An antibody Fv against a MoaD/ThiS family protein

The starting design was an antibody Fv lying across a helix of its target, a MoaD/ThiS family protein from Candidatus Lokiarchaeota, and reaching to the target's N-terminus. All structures and outcomes here were computed, not measured. Residues are numbered sequentially along each chain.

Target: MKEMNSITIELRIFANLRDILGFKITKLDITKGSTIRDLLFYIRDNFSAGADFIQNVLDSTGEKMLPYVKILINGRILMGSNLLKTEINEENSVIAIFPPVGGG

Starting design: VH: EVQLVQSGAEVKKPGDSLKISCKGSGYTFTKYHIGWVRQKPGKGLEWMGIINIKYNFARYSPSSLGQVSISVDKSISTAYLQWSSLKASDTAMYYCARDTWGRPIKSLGGVADYWGQGTLVTVSS VL: QSVLTQPPSVSAAPGQKVTISCSGSNSNIGYYSVSWYQQLPETAPKLLIYEDSKRPSGIPDRFSGSKSGTSATLGITGLQTGDEADYYCGTYDYITARAVFGTGTKVTVL

Heavy-chain CDR-H2 met the helix's end around target N46, CDR-H3 stretched toward target M1 and E3, and light-chain tyrosines lined the helix from target D38 to D45. This design was the first baseline, the best so far against which each mutant was compared.

The first mutant combined heavy-chain Y55F/P104G with light-chain Y31S/Y92A. Y55 had rested on target L28 and P104 on target I30 and Y42, while Y31 and Y92 hydrogen-bonded to target D38 and D45. The mutant was predicted to bind less strongly. It had no reliable pose, perhaps because hydrogen bonds and proline's rigidity were removed together.

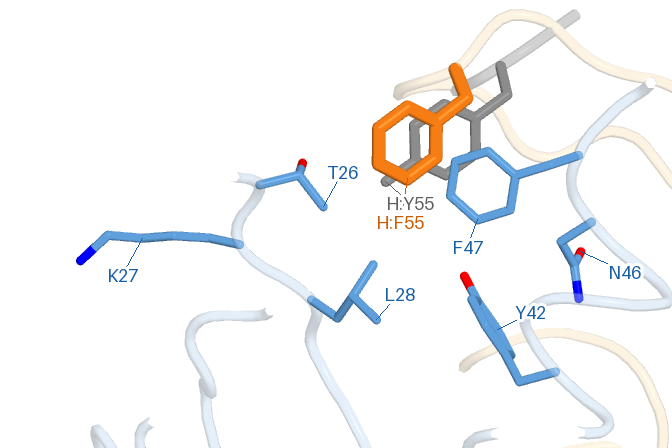
Heavy-chain Y55F near target L28, Y42 and F47, with the old side chain gray, the new one orange and target residues blue. In every panel, a dashed line is a polar contact in that particular model; the text follows the consensus of the predictions, so the two can differ.

Heavy-chain Y55G/R59Y/V111L came with light-chain Y92L. Y55 and V111 had touched target L28 and M1, and both R59 and Y92 hydrogen-bonded to target D45, R59 through that residue's backbone. The predicted grip loosened. The model could not place this mutant confidently, possibly because D45 had lost its original partners.

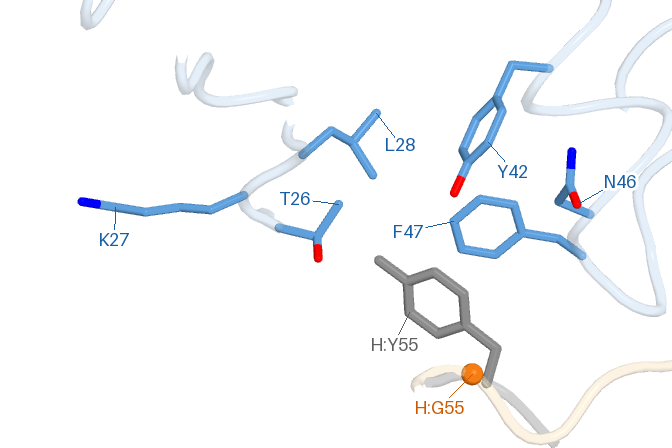
Heavy-chain Y55G, laid onto the earlier pose, near target L28, Y42 and F47.

Heavy-chain F57Y/R59M altered the ring lying against target N46, F47 and S48 and the arginine holding target D45. Against the baseline, this was a much weaker predicted binder. No dependable pose emerged. Methionine cannot donate arginine's hydrogen bond, though the added hydroxyl may also have mattered.

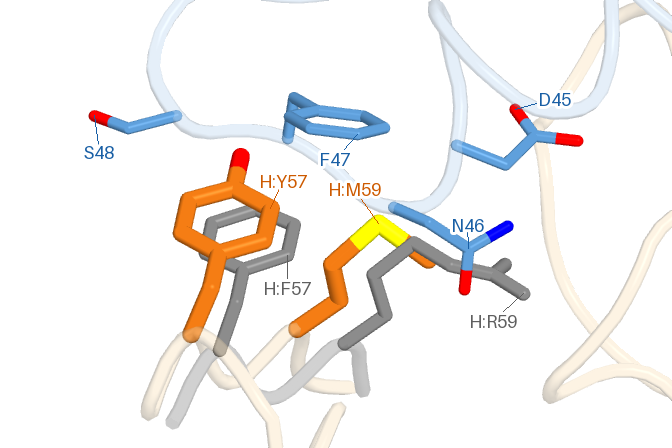
Heavy-chain F57Y/R59M beside target D45, N46, F47 and S48.

Heavy-chain R103K/V111I changed a salt bridge to target E3 and a contact with target M1. The mutant was expected to bind about as strongly, and the baseline stayed. I111 still met M1, while K103 only grazed target E3 and Y42, suggesting that the bridge was dispensable.

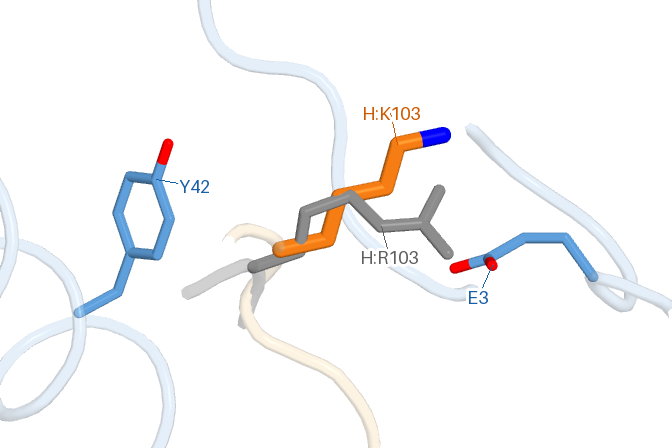
Heavy-chain R103K near target E3 and Y42.

In heavy-chain G102N/P104F, the glycine had brushed target Y42, and the proline had packed on target I30 and Y42 while its backbone bonded to target T31 and S34. The modelled grip was about unchanged, and neither change was kept. The pose shifted: N102 hydrogen-bonded to Y42, F104 moved to target E3 and S6, and heavy-chain I105 took over the backbone bonds. Losses elsewhere, including light-chain Y92's bond to target D45, may have offset the gains.

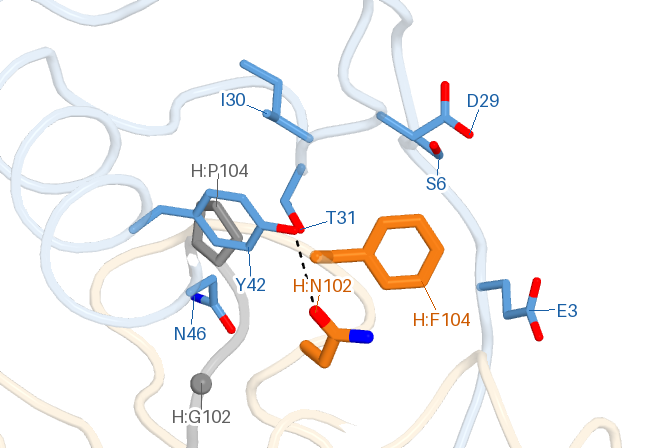
Heavy-chain P104F/G102N, with the old binder laid onto the new pose, near target E3, S6, T31 and Y42.

Light-chain Y31R/Y32W replaced one tyrosine bonded to target D38 and another skimming target F41. The result was a far weaker predicted binder. Its pose was uncertain; arginine may have been repelled by nearby target R37, or tryptophan may have been too bulky.

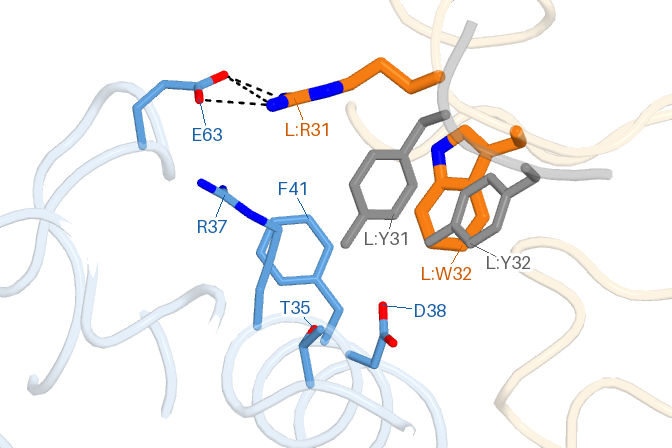
Light-chain Y31R/Y32W near target R37, D38 and F41.

Next came heavy-chain Y55E/D99G/G102N/R103W. Y55 had leaned on target L28, D99 had no steady contact, G102 grazed target Y42, and R103 paired with target E3. The mutant was predicted to bind more strongly and became the baseline. E55 now lay against target F47, W103 against target M4 and D29, and N102 lightly touched target Y42, D45 and N46. Tryptophan's broad surface may have helped, but no change could be credited alone.

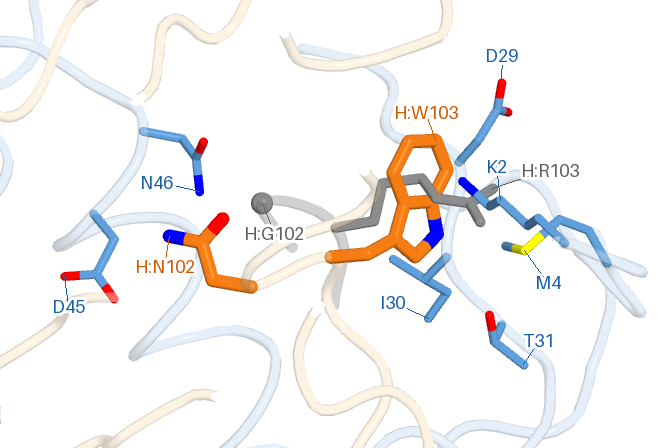
Heavy-chain R103W/G102N near target M4, D29, D45 and N46.

Heavy-chain I53L and light-chain T96L changed residues with no steady target contact. The predicted grip tightened, and both were carried forward. Neither leucine engaged the target, but heavy-chain K54 gained a salt bridge to target D29, heavy-chain E55 reached target N46, and light-chain Y94 hydrogen-bonded to target E63. The leucines may have acted by repositioning their loops.

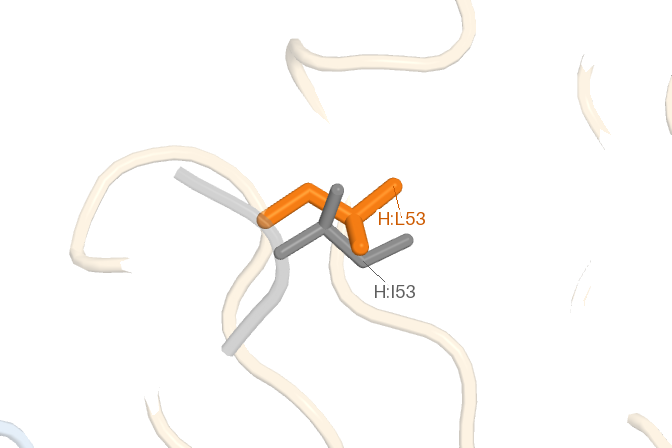
Heavy-chain I53L, with no target residue close enough to draw.

Heavy-chain R59Y/S107N replaced the arginine on target D45 and a serine lacking steady contact. Compared with the baseline, it was a much weaker predicted binder. No trustworthy pose was found, again consistent with a need for arginine at heavy-chain 59.

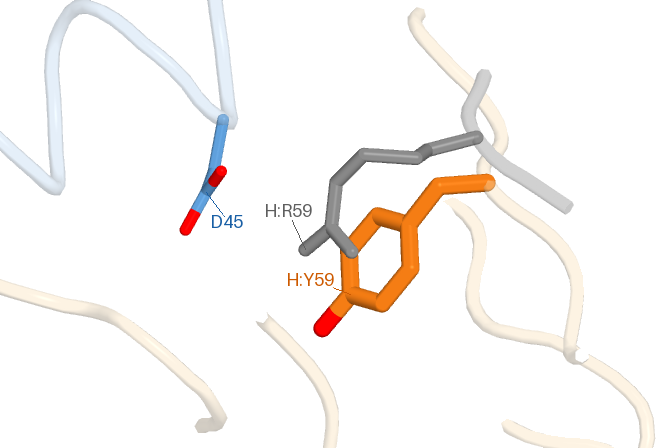
Heavy-chain R59Y beside target D45.

Heavy-chain W103F was paired with light-chain Y94L. In this baseline W103 covered target I30, D38, L39 and Y42, while Y94 packed on target F41 and hydrogen-bonded to target R44 and E63. The mutant was expected to bind less strongly. F103 retained only I30 and Y42, and L94 kept F41 and the backbone bond to R44 but lost E63. A smaller ring and a missing hydroxyl were both plausible costs.

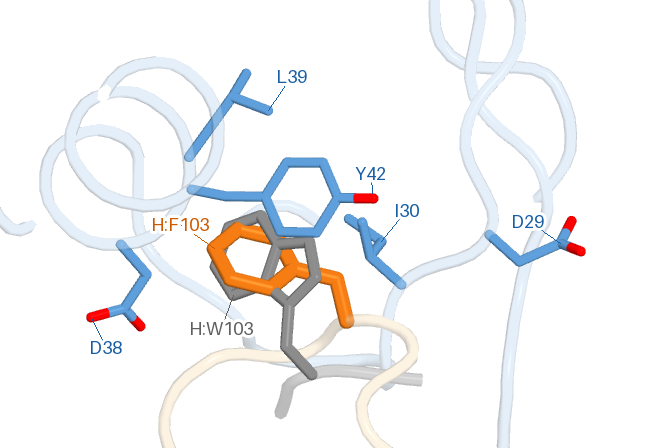
Heavy-chain W103F near target I30, D38, L39 and Y42.

Heavy-chain W101K and light-chain D52N altered residues without steady target contacts. The modelled grip tightened greatly, giving a new baseline. K101 packed against target E3, while N52 made no steady contact. Heavy-chain N102 gained hydrogen bonds to target T31 and the backbone of M4, and heavy-chain W103 reached target N46. Both changes made the binder more positive, which may have suited this acidic surface.

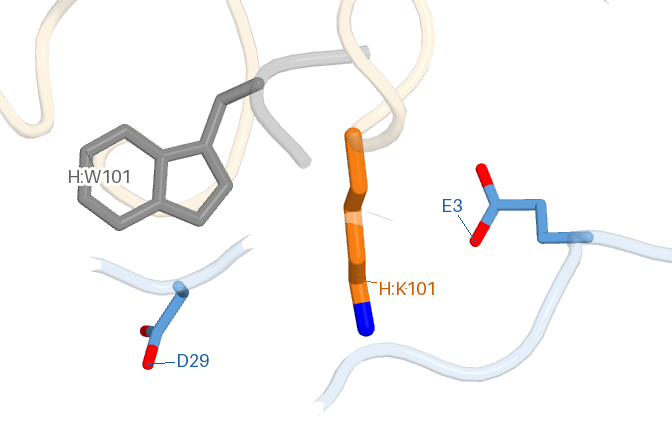
Heavy-chain W101K near target E3 and D29.

Heavy-chain R59K and light-chain Y92Q changed both hydrogen-bond partners of target D45. This was a far weaker predicted binder than the baseline. K59 formed a salt bridge with D45 but sat near the like charge of target R44, Q92 lost contact, and heavy-chain E55 let go of target Y42. The bridge apparently could not replace the original bonds.

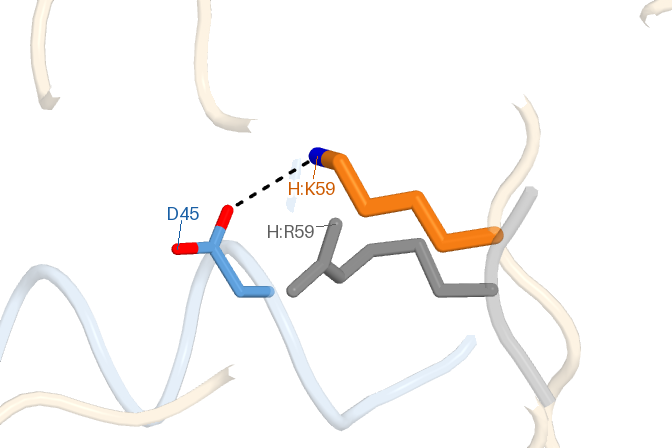
Heavy-chain R59K beside target D45.

Heavy-chain H33Y/E55Q/K101W/I105M followed. H33 had no steady contact, E55 now hydrogen-bonded to target Y42, K101 met target E3, and I105 packed on target T31, S34 and D38. The mutant was predicted to bind less strongly. In a shifted pose, Y33 bonded to target N46, but Q55 lost Y42, W101 lost E3 and M105 made only glancing contacts. These losses seemingly outweighed the gain.

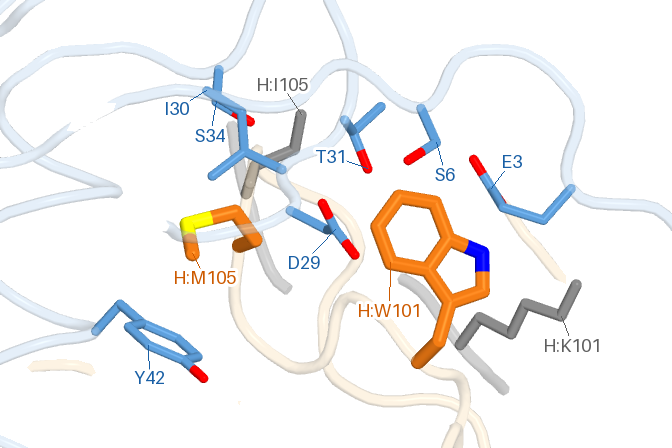
Heavy-chain I105M/K101W near target E3, T31 and S34.

Heavy-chain Y32K and light-chain Y94H replaced tyrosines resting on target E3 and on target F41 and E63, respectively. The predicted grip loosened greatly. K32 made a salt bridge with E3, but H94 lost E63, and heavy-chain T100 and V111 left target M1. Histidine was probably too short to match tyrosine's reach.

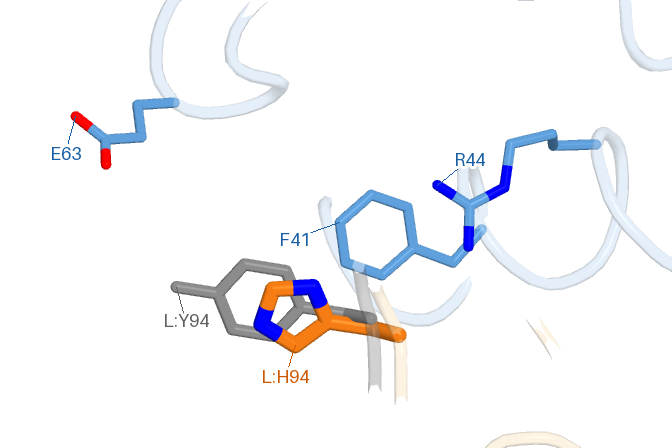
Light-chain Y94H near target F41, R44 and E63.

Heavy-chain Y32N and light-chain Y92D removed a ring against target E3 and a hydroxyl bonded to target D45. The mutant was a much weaker predicted binder. Neither new residue held a steady contact, and the pose moved. Both were shorter than tyrosine, and aspartate may also have been repelled by D45.

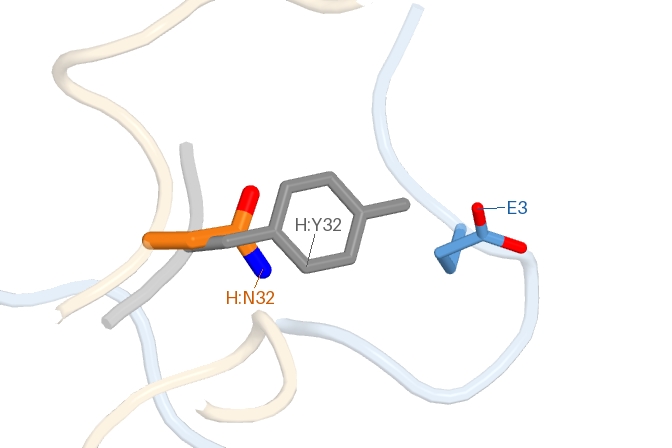
Heavy-chain Y32N near target E3.

Heavy-chain E55K/D113S came with light-chain Y31E/Y92F. E55, Y31 and Y92 had hydrogen-bonded to target Y42, D38 and D45, respectively, and D113 touched target M1 close to the like charge of target E3. The mutant was expected to bind far less strongly. Its pose was unreliable; plausible causes included reversed charge at heavy-chain 55, an acid facing D38 and the missing hydroxyl beside D45.

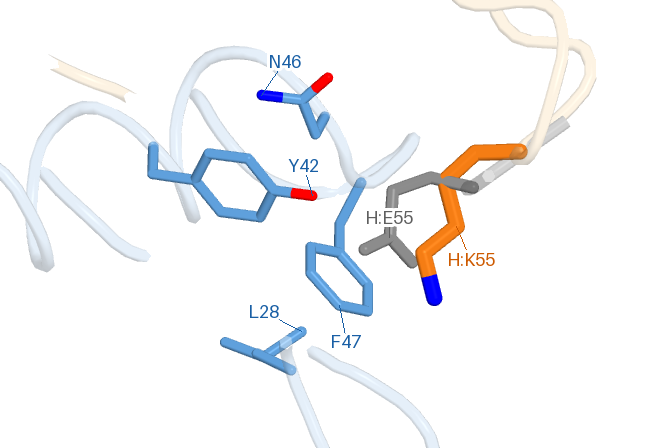
Heavy-chain E55K near target Y42, N46 and F47.

Heavy-chain E55D/L108F changed the glutamate against target Y42, N46 and F47 and a leucine on target M4. The modelled grip became much looser. D55 made no steady contact, F108 scarcely met M4, and heavy-chain N52 lost its bond to Y42. Aspartate kept the charge but probably lacked the reach.

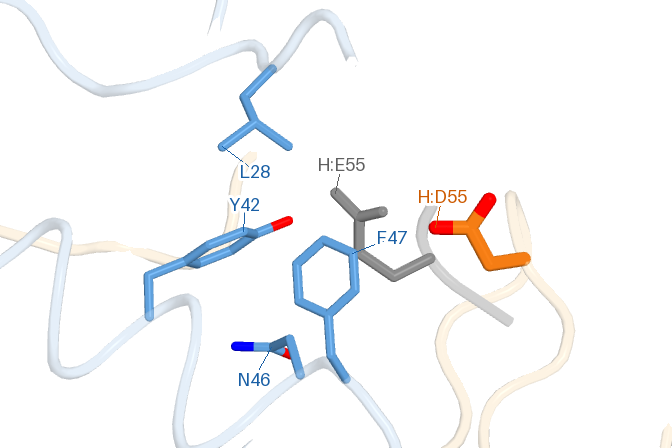
Heavy-chain E55D near target Y42, N46 and F47.

The best design carried heavy-chain I53L/Y55E/D99G/W101K/G102N/R103W and light-chain D52N/T96L. It had a confidently modelled interface and was predicted to bind far more strongly than the start.

Final design: VH: EVQLVQSGAEVKKPGDSLKISCKGSGYTFTKYHIGWVRQKPGKGLEWMGIINLKENFARYSPSSLGQVSISVDKSISTAYLQWSSLKASDTAMYYCARGTKNWPIKSLGGVADYWGQGTLVTVSS VL: QSVLTQPPSVSAAPGQKVTISCSGSNSNIGYYSVSWYQQLPETAPKLLIYENSKRPSGIPDRFSGSKSGTSATLGITGLQTGDEADYYCGTYDYILARAVFGTGTKVTVL

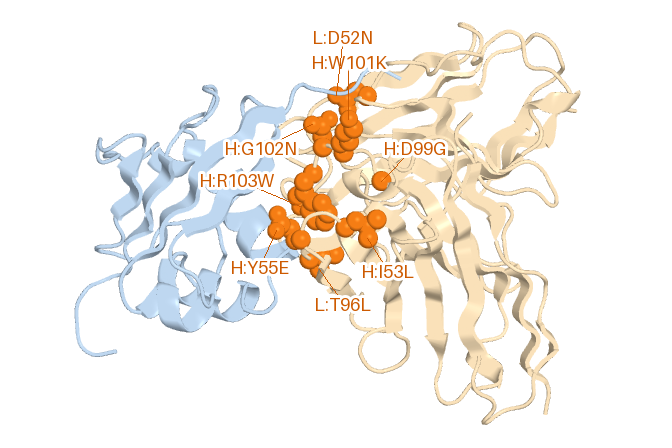
The final complex, with the target pale blue, the binder pale orange and side chains that differ from the start as orange spheres.

Because changes always came in groups, preferences at single positions remain inferences. Along the target helix, the predictions favored long hydrogen-bonding side chains: heavy-chain R59 and light-chain Y92 for target D45, light-chain Y31 for target D38, and light-chain Y94 for target F41 and E63. Around target Y42, N46 and F47, they favored heavy-chain N52 and E55 for hydrogen bonds, with the rings of heavy-chain F57 and W103 for packing. Toward the target's N-terminus, they favored heavy-chain Y32 and K101 against target E3, heavy-chain N102 bonding to target M4 and T31, and a branched hydrophobic residue at heavy-chain 111 on target M1.

The predictions argued against shortening the helix-facing side chains, removing the tyrosine hydroxyls, or putting acids opposite target D38 and D45. Mutants that traded established contacts for a new salt bridge fared poorly, whereas changes just outside the interface, such as the two leucines, could improve predicted binding.